# Fitting a nanobody to the helical face of a winged helix regulator

A surface rich in alanine, serine and glycine offers a binder little to grip, and charged residues nearby make indiscriminate burial costly. That was the problem at this largely helical site on a winged helix-turn-helix transcriptional regulator from the Terrabacteria group. Every structure and binding effect described here was computed, and none was measured.

Target sequence: MDYGTCAAVCNVLSDATRLKIVDMLSCEEMCACDLLEHLEISQSTLSYHMKALTSCGLVLGEKQGPWMRYHLDTTRFEELARYIGHLSMEKEDCICEAAKRNCADSIKVNEQMEEKK

Starting nanobody: QVQLVETGGGLVQAGGSLRLSCATSGFTSDRFIAGWYRQAPGKERELVASIFSNGVPIYADSVKGRFTISRDNAKNTISLEMNSLKPDDTAVYYCNILDLDYPGRENWGQGTQVTVSS

Computed backbone of the complex, before any changes:
Amino acid sequence: MDYGTCAAVCNVLSDATRLKIVDMLSCEEMCACDLLEHLEISQSTLSYHMKALTSCGLVLGEKQGPWMRYHLDTTRFEELARYIGHLSMEKEDCICEAAKRNCADSIKVNEQMEEKK
Amino acid sequence: QVQLVETGGGLVQAGGSLRLSCATSGFTSDRFIAGWYRQAPGKERELVASIFSNGVPIYADSVKGRFTISRDNAKNTISLEMNSLKPDDTAVYYCNILDLDYPGRENWGQGTQVTVSS
Repeated sequence: MDYGTCAAVCNVLSDATRLKIVDMLSCEEMCACDLLEHLEISQSTLSYHMKALTSCGLVLGEKQGPWMRYHLDTTRFEELARYIGHLSMEKEDCICEAAKRNCADSIKVNEQMEEKK
Repeated sequence: QVQLVETGGGLVQAGGSLRLSCATSGFTSDRFIAGWYRQAPGKERELVASIFSNGVPIYADSVKGRFTISRDNAKNTISLEMNSLKPDDTAVYYCNILDLDYPGRENWGQGTQVTVSS
């Protein structure tokens, strides 16, 4: 996963109804009728939300009889969670490694000058 | 009013290529998902590829490595380049654009037929 993909997926999750849908699907696979019963929204509004969630790969849908059934892609959610967690972690290969080394070199030079005094 | 017009479908032999185009007009949101869907006879409409407003594409597993979605902001077009086509890719292809800031607003074109012969 990269910055752009993470940002795109986060844009989809930037909606309270879609977050609730994800939370509901964490319990078990659900059909559209189950989701409608708990969300108090129209079928067309649910269809919109599910298209957003499936378009970023967080939710998978399949037809079962006259109804769509939805489930989370848990592998994709784990990938997202690891990526977000990794962004905040101290790392050996941090994005600013070259800048960090330059700052360290500047400090070292100043210390050597002070010691010779 | 948002309008979507699909073009570029046709008949092609297996292993061949096609390029679909979707002209968009009347759409002004900065937060959106554009996508290509397909519907084969007797099957449900399924997502093939999506592209986010930041330019990031996402593909269905069945088309990864064979299809490329792109967007030309200057021409307001969404394209699907389809390579290594298989008979299973035979379907009517539809483009769609979802406004992430305005739920419940879906816009569909009439679709373009893609037929892949063996």

Residues are numbered sequentially along each chain, without an antibody numbering scheme. Each variant was made from, and compared with, the best design at that point, called the incumbent.

## 1. F52M and Y102A

The binder's Phe52, in CDR2, rested against target Ala8, Val12 and Cys56, while Tyr102 in CDR3 only grazed target Tyr48. With both replacements, the binder was predicted to bind about as well, and the incumbent stayed. Met52 kept Ala8 and Cys56 but lost Val12, and binder Tyr37 gained a hydrogen bond to target Ser55. A flexible nonpolar side chain seemed an adequate substitute for the ring.

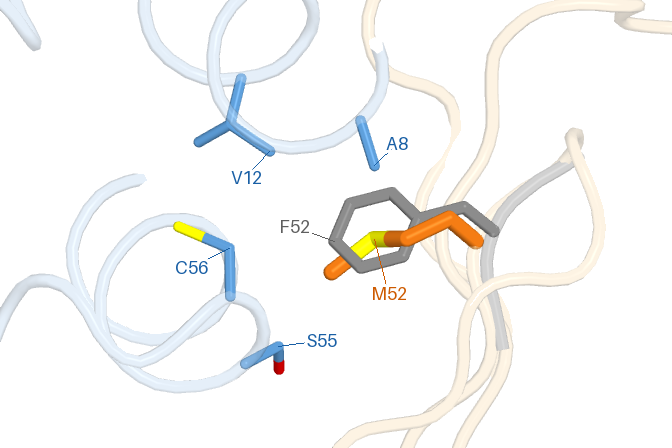
F52M, with the old side chain gray, the new one orange, and target Ala8, Val12, Ser55 and Cys56 blue. Dashes in these pictures mark polar contacts in a single prediction; a bond that most other predictions lack is treated as absent in the text.

## 2. F52Y and N54Y

This variant added a hydroxyl to the same ring and replaced binder Asn54, which hydrogen-bonded to the backbone of target Gly4. Predicted affinity fell sharply, and no reliable binding arrangement emerged. Burying a hydroxyl in a nonpolar patch or losing the asparagine's bond could each have been responsible.

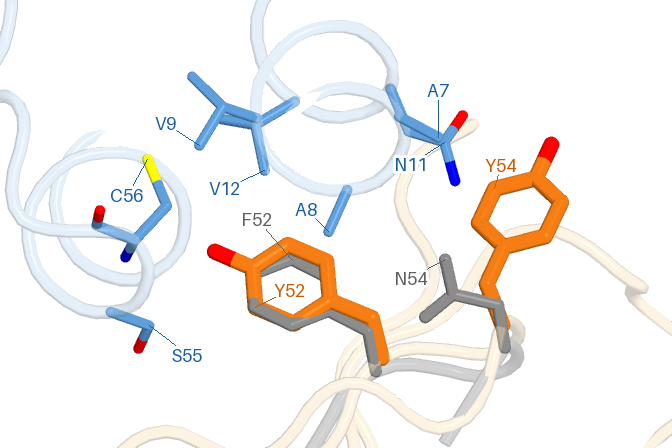
F52Y and N54Y near target Ala8, Asn11, Val12 and Cys56.

## 3. G104T and E106L

In CDR3, Gly104 brushed target Tyr48, and Glu106 formed a salt bridge with target Lys51. The computed comparison went heavily to the incumbent, and the variant could not be placed with confidence. Leucine cannot pair with lysine's charge, though threonine may also have restricted a turn that needed glycine.

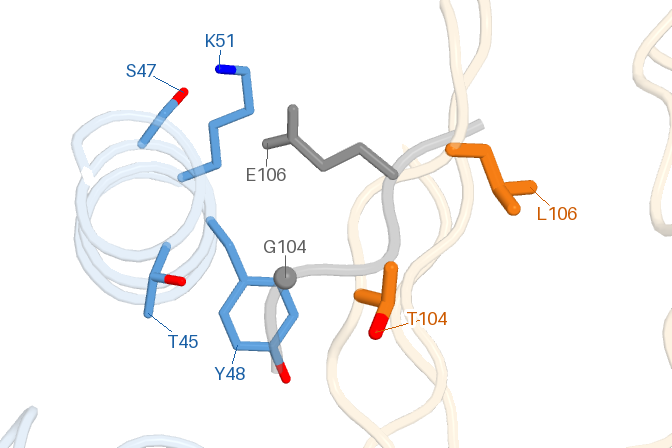
E106L and G104T laid onto the earlier design's pose, beside target Tyr48 and Lys51.

## 4. F52W and R105E

The binder's Phe52 was enlarged at the target's Ala8, Val12 and Cys56 patch, and its Arg105, in marginal contact with target Tyr48, was reversed in charge. This binder was expected to bind far worse. With no trustworthy complex to inspect, crowding by the indole and altered loop electrostatics both remained possible causes.

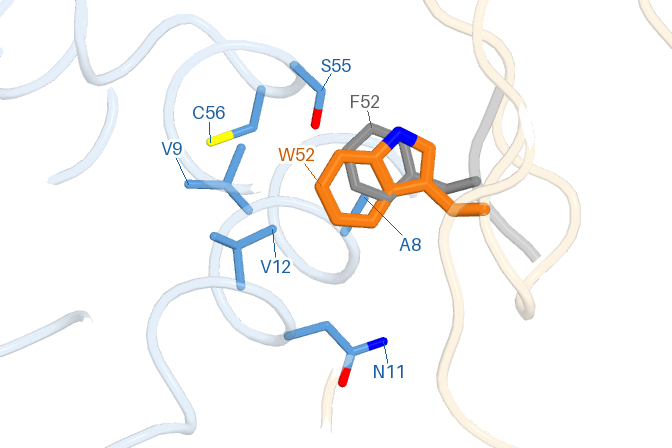
F52W near target Ala8, Val12, Ser55 and Cys56.

## 5. D99W and L100P

In CDR3, Asp99 hydrogen-bonded through its backbone to target Tyr48, and Leu100 leaned on target Asn11. With both replaced, predicted affinity rose, and the variant became the incumbent.

Trp99 kept the backbone bond, while the backbone of Pro100 bonded to target Arg18. Binder Leu98 reached target Ala52, although binder Arg31 and Ile33 lost contacts. The loop may have settled more favorably, but this pair alone could not show which replacement mattered.

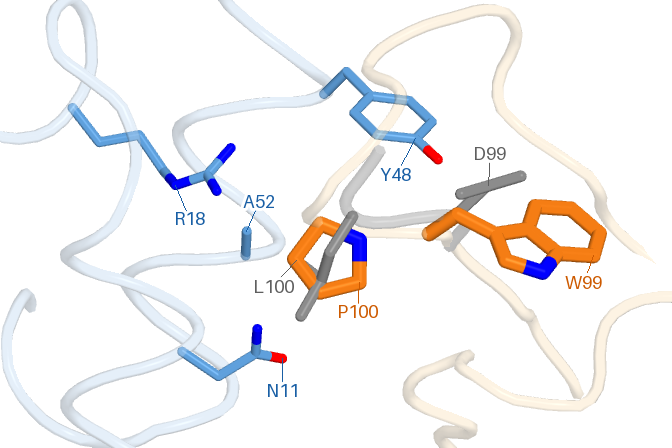
L100P and D99W with target Asn11, Arg18, Tyr48 and Ala52.

## 6. I58Y

Ile58 in CDR2 lay against target Cys56. In modelled binding, the advantage went to the variant, so Tyr58 was carried forward. Its ring covered target Ser55, Cys56 and Gly57, where a helix gives way to a loop. A flat side chain plausibly suited these small residues, although contacts elsewhere shifted too.

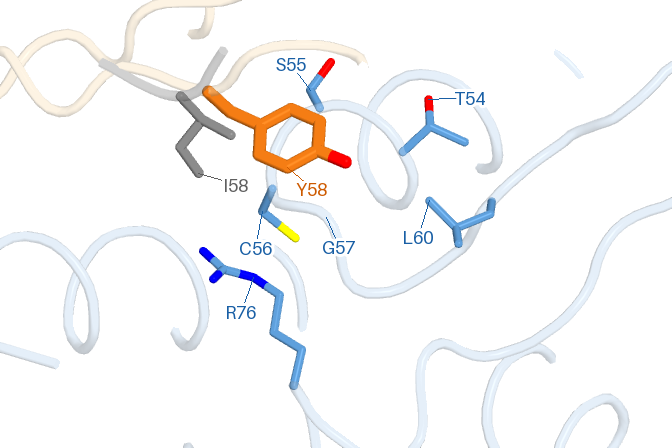
I58Y beside target Ser55, Cys56 and Gly57.

## 7. W99D

Binder Trp99, whose backbone bonded to target Tyr48, went back to aspartate while Pro100 stayed. The binder was predicted to bind worse. Asp99 only skimmed Tyr48, and binder Arg31, Ile33 and Tyr37 each lost a packing contact while other contacts formed. This isolated a benefit of tryptophan over aspartate, perhaps through loop shape or charge.

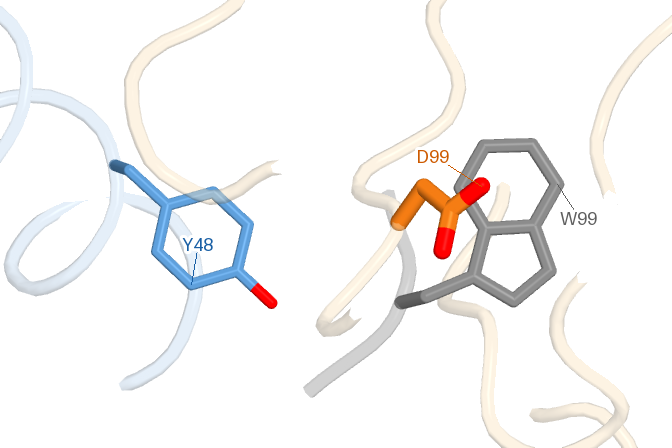
W99D beside target Tyr48.

## 8. V56T and W99D

The same reversion near target Tyr48 came with a replacement of CDR2's Val56, which sat against target Gly4 and Thr5. Computed affinity fell. Thr56 kept those contacts, reached target Ala8 and bonded to the Gly4 backbone, while Asp99 again made little contact. Whatever threonine offered apparently did not offset the loss of tryptophan.

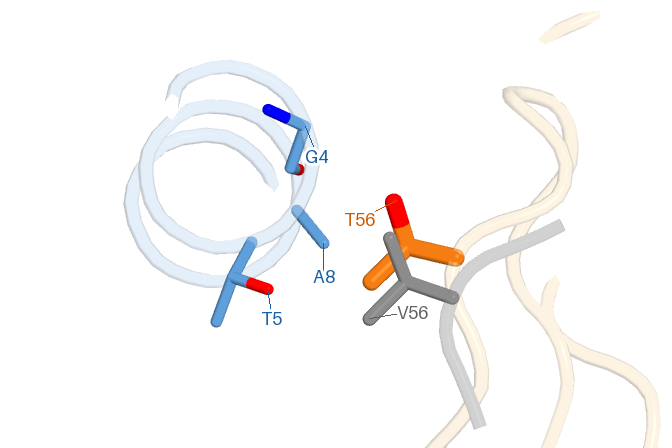
V56T with target Gly4, Thr5 and Ala8.

## 9. P100L and Y102E

The incumbent's Pro100 touched target Asn11 and made a backbone bond to target Arg18, while its Tyr102 now made one to target Tyr48. The prediction favored the variant, which became the incumbent.

Leu100 kept Asn11 without the Arg18 bond, and Glu102 scarcely met Tyr48. Binder Arg31 gained hydrogen bonds to Asn11's side chain and backbone, but also approached the like-charged Arg18. Those bonds may have outweighed the losses, though neither replacement could be credited alone.

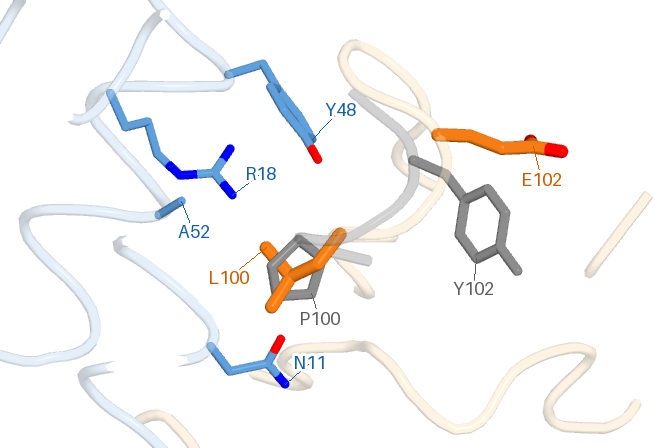
P100L and Y102E with target Asn11, Arg18 and Tyr48.

## 10. P103Y and G104W

Binder Pro103 lightly touched target Asp15, Tyr48 and His49, and its neighbor Gly104 grazed Tyr48. With two aromatics installed, the binder was expected to bind worse. Tyr103 found no lasting partner, whereas Trp104 hydrogen-bonded to Asp15 and spread over target Thr17, Thr45, Tyr48 and His49. Losing the loop-shaping proline and glycine may have cost more than this surface repaid.

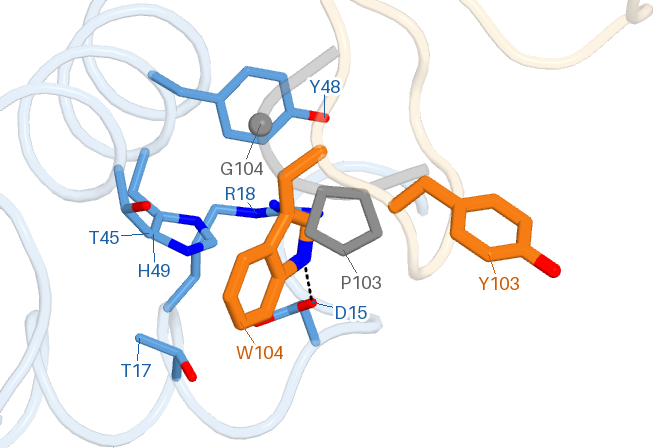
G104W and P103Y near target Asp15, Thr17, Thr45, Tyr48 and His49.

## 11. Y58M

Binder Tyr58 spanned target Ser55, Cys56 and Gly57. With methionine there, predicted affinity stayed about level, and tyrosine was retained. Met58 held only Cys56, while framework Leu47 picked up target Ser55. An aromatic ring therefore appeared dispensable.

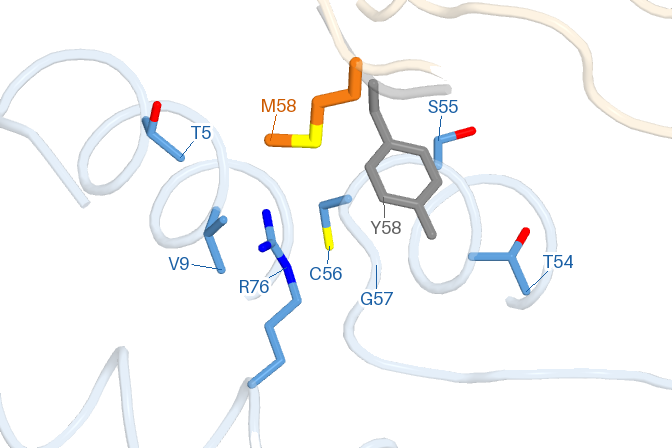
Y58M beside target Ser55, Cys56 and Gly57.

## 12. P103E and R105E

Binder Pro103 hovered by target Asp15, Tyr48 and His49, and binder Arg105 by Tyr48. When both became glutamate, the incumbent had the computed advantage. Glu103 hydrogen-bonded to target Thr45 and lay against Tyr48, but Glu105 had no consistent partner, and binder Ile33, Phe52 and Trp108 each lost a contact. The more acidic loop may have shifted the wider interface.

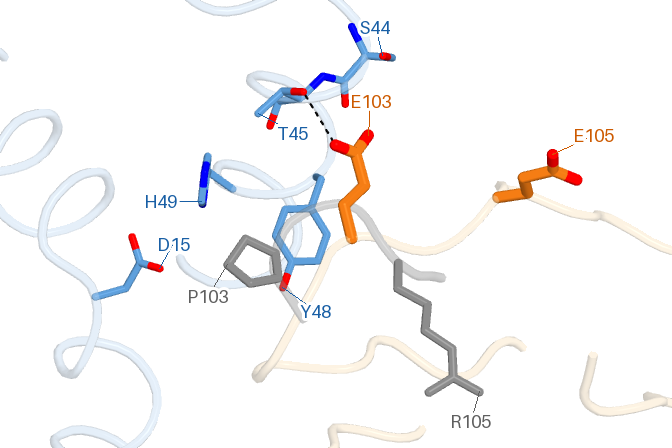
P103E and R105E near target Asp15, Thr45, Tyr48 and His49.

## 13. R105G and E106F

The binder's Arg105 was peripheral to target Tyr48, while its Glu106 paired with target Lys51. With these replacements, it was predicted to bind far worse. Phe106 lay against Tyr48 and Lys51, but the salt bridge was gone, as was framework Trp108's contact with that lysine. Nonpolar contact seemed a poor trade for charge pairing, though glycine could also have loosened the loop.

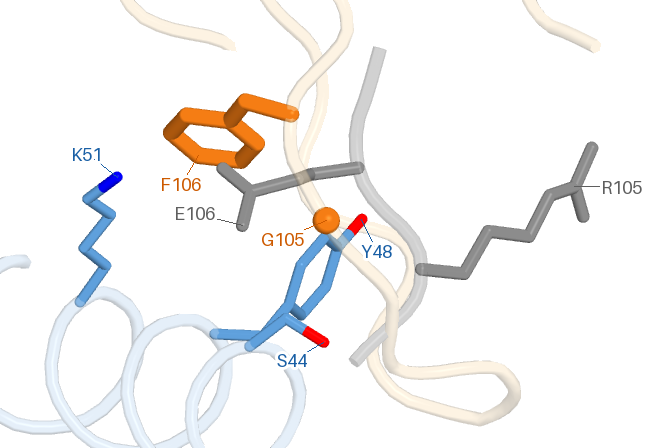
E106F and R105G, with the old binder laid onto the new pose, near target Ser44, Tyr48 and Lys51.

## 14. W99D

Binder Trp99, still backbone-bonded to target Tyr48, reverted to aspartate, now alongside Leu100 and Glu102. Modelled affinity fell. This time the backbone bond survived, and binder Pro103 and Glu106 even gained contacts. The contacts therefore did not explain the preference for tryptophan.

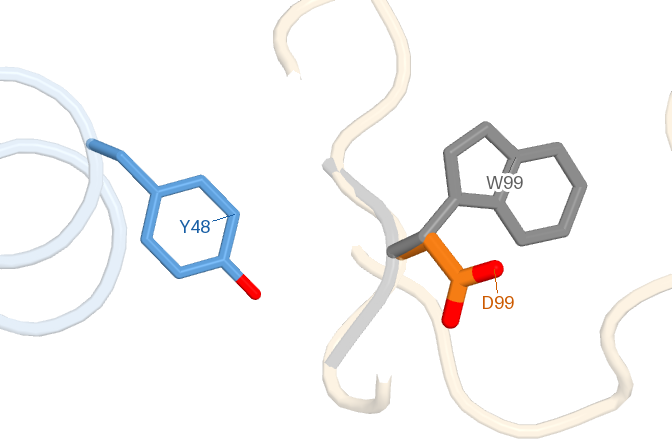
W99D next to target Tyr48.

## 15. L98S and R105T

Leu98 in CDR3 nestled against target Tyr48 and Lys51, while binder Arg105 brushed Tyr48. Predicted binding strongly favored the incumbent. Ser98 kept only Lys51, and binder Phe52 and Tyr58 both lost target Ser55, despite new hydrogen bonds from the framework. Serine was probably too small and polar to cover the target's ring, although R105T may have contributed.

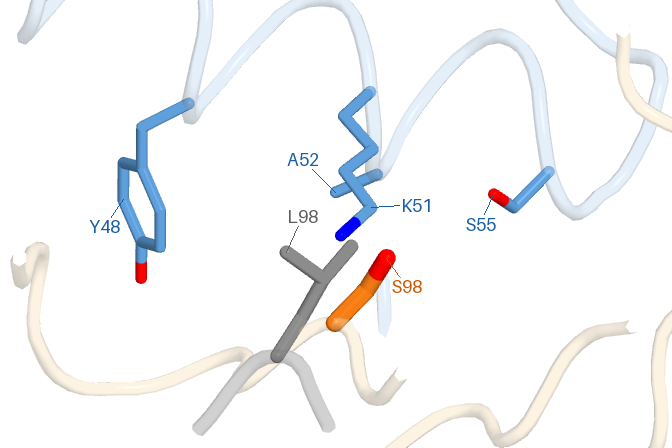
L98S with target Tyr48, Lys51, Ala52 and Ser55.

## 16. Y58I

Binder Tyr58, lying across target Ser55, Cys56 and Gly57, returned to isoleucine. The binder was expected to bind worse. Ile58 reached only Cys56, but so had methionine, without penalty. Coverage alone thus could not explain the result, and isoleucine's branching near the backbone may have fitted less well.

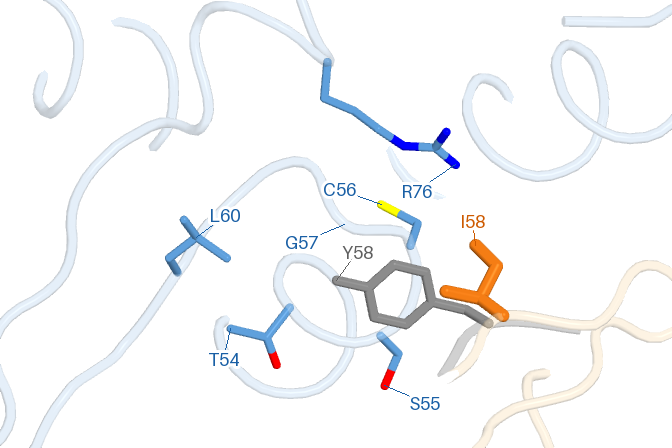
Y58I beside target Ser55, Cys56 and Gly57.

## 17. L100F and R105K

The binder's Leu100 contacted target Asn11, and its Arg105 just reached target Tyr48. With both replaced, computed affinity dropped steeply. Phe100 added target Val12 and Lys105 stayed peripheral, while binder Arg31 lost its bond to the Asn11 backbone. The ring may have disturbed that region, or arginine may have supported the loop in a way lysine could not.

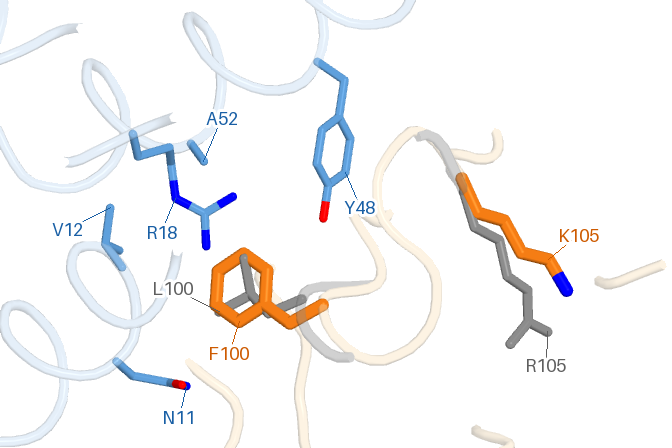
L100F and R105K with target Asn11, Val12, Arg18 and Tyr48.

## 18. L98I

Binder Leu98, against target Tyr48 and Lys51, was exchanged for its isomer. The predicted comparison was roughly a tie, so leucine stayed. Ile98 kept both contacts, suggesting that nonpolar bulk mattered more here than exact branching.

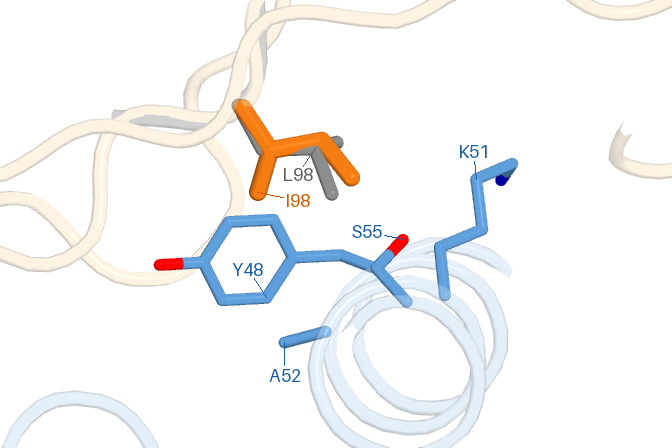
L98I with target Tyr48 and Lys51.

## 19. Y58F

This replacement removed the hydroxyl from binder Tyr58, which covered target Ser55, Cys56 and Gly57. The binder was predicted to bind about equally well, and the incumbent stayed. Phe58 kept Ser55 and Cys56 and met target Arg76 in place of Gly57, so the hydroxyl seemed to add little.

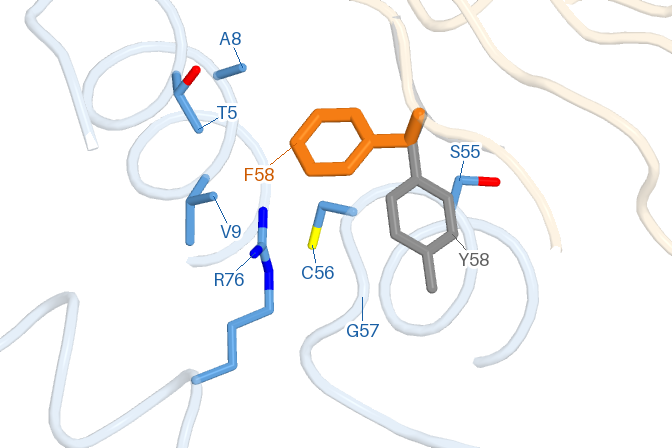
Y58F near target Ser55, Cys56, Gly57 and Arg76.

## What the predictions favored

The best design was variant 9, which differed from the start by I58Y, D99W and Y102E, with position 100 back at leucine. It was predicted to bind far better than the start, with moderate confidence in the modelled interface.

Final sequence: QVQLVETGGGLVQAGGSLRLSCATSGFTSDRFIAGWYRQAPGKERELVASIFSNGVPYYADSVKGRFTISRDNAKNTISLEMNSLKPDDTAVYYCNILWLDEPGRENWGQGTQVTVSS

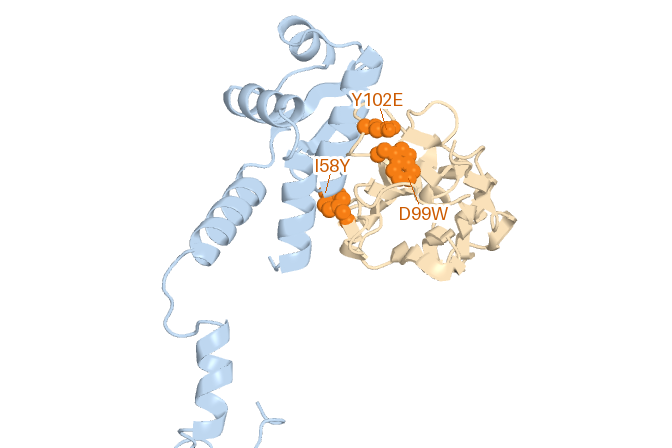
The final complex, with the target pale blue, the binder pale orange and side chains that differ from the start as orange spheres.

In CDR2, the predictions favored nonpolar cover for the target's small residues. That meant phenylalanine, or possibly methionine, at 52 over target Ala8 and Cys56, and tyrosine, phenylalanine or methionine rather than isoleucine at 58. Binder Arg31, Ser50 and Asn54 added hydrogen bonds to the target backbone, though none was tested alone.

In CDR3, they favored leucine or isoleucine at 98 against target Tyr48 and Lys51, and tryptophan over aspartate at 99. The best design also had Leu100 against target Asn11, a peripheral Glu102, and Glu106 paired with target Lys51.

The other cautions rested on paired replacements. Predicted binding suffered in variants that enlarged binder Phe52, put serine at 98 or phenylalanine at 100, replaced Pro103 or Gly104, or removed the Glu106 salt bridge. Every variant that replaced binder Arg105 also lost, despite that residue's slight contact. For this target, the predictions favored preserving that stretch of CDR3 over adding contacts from it.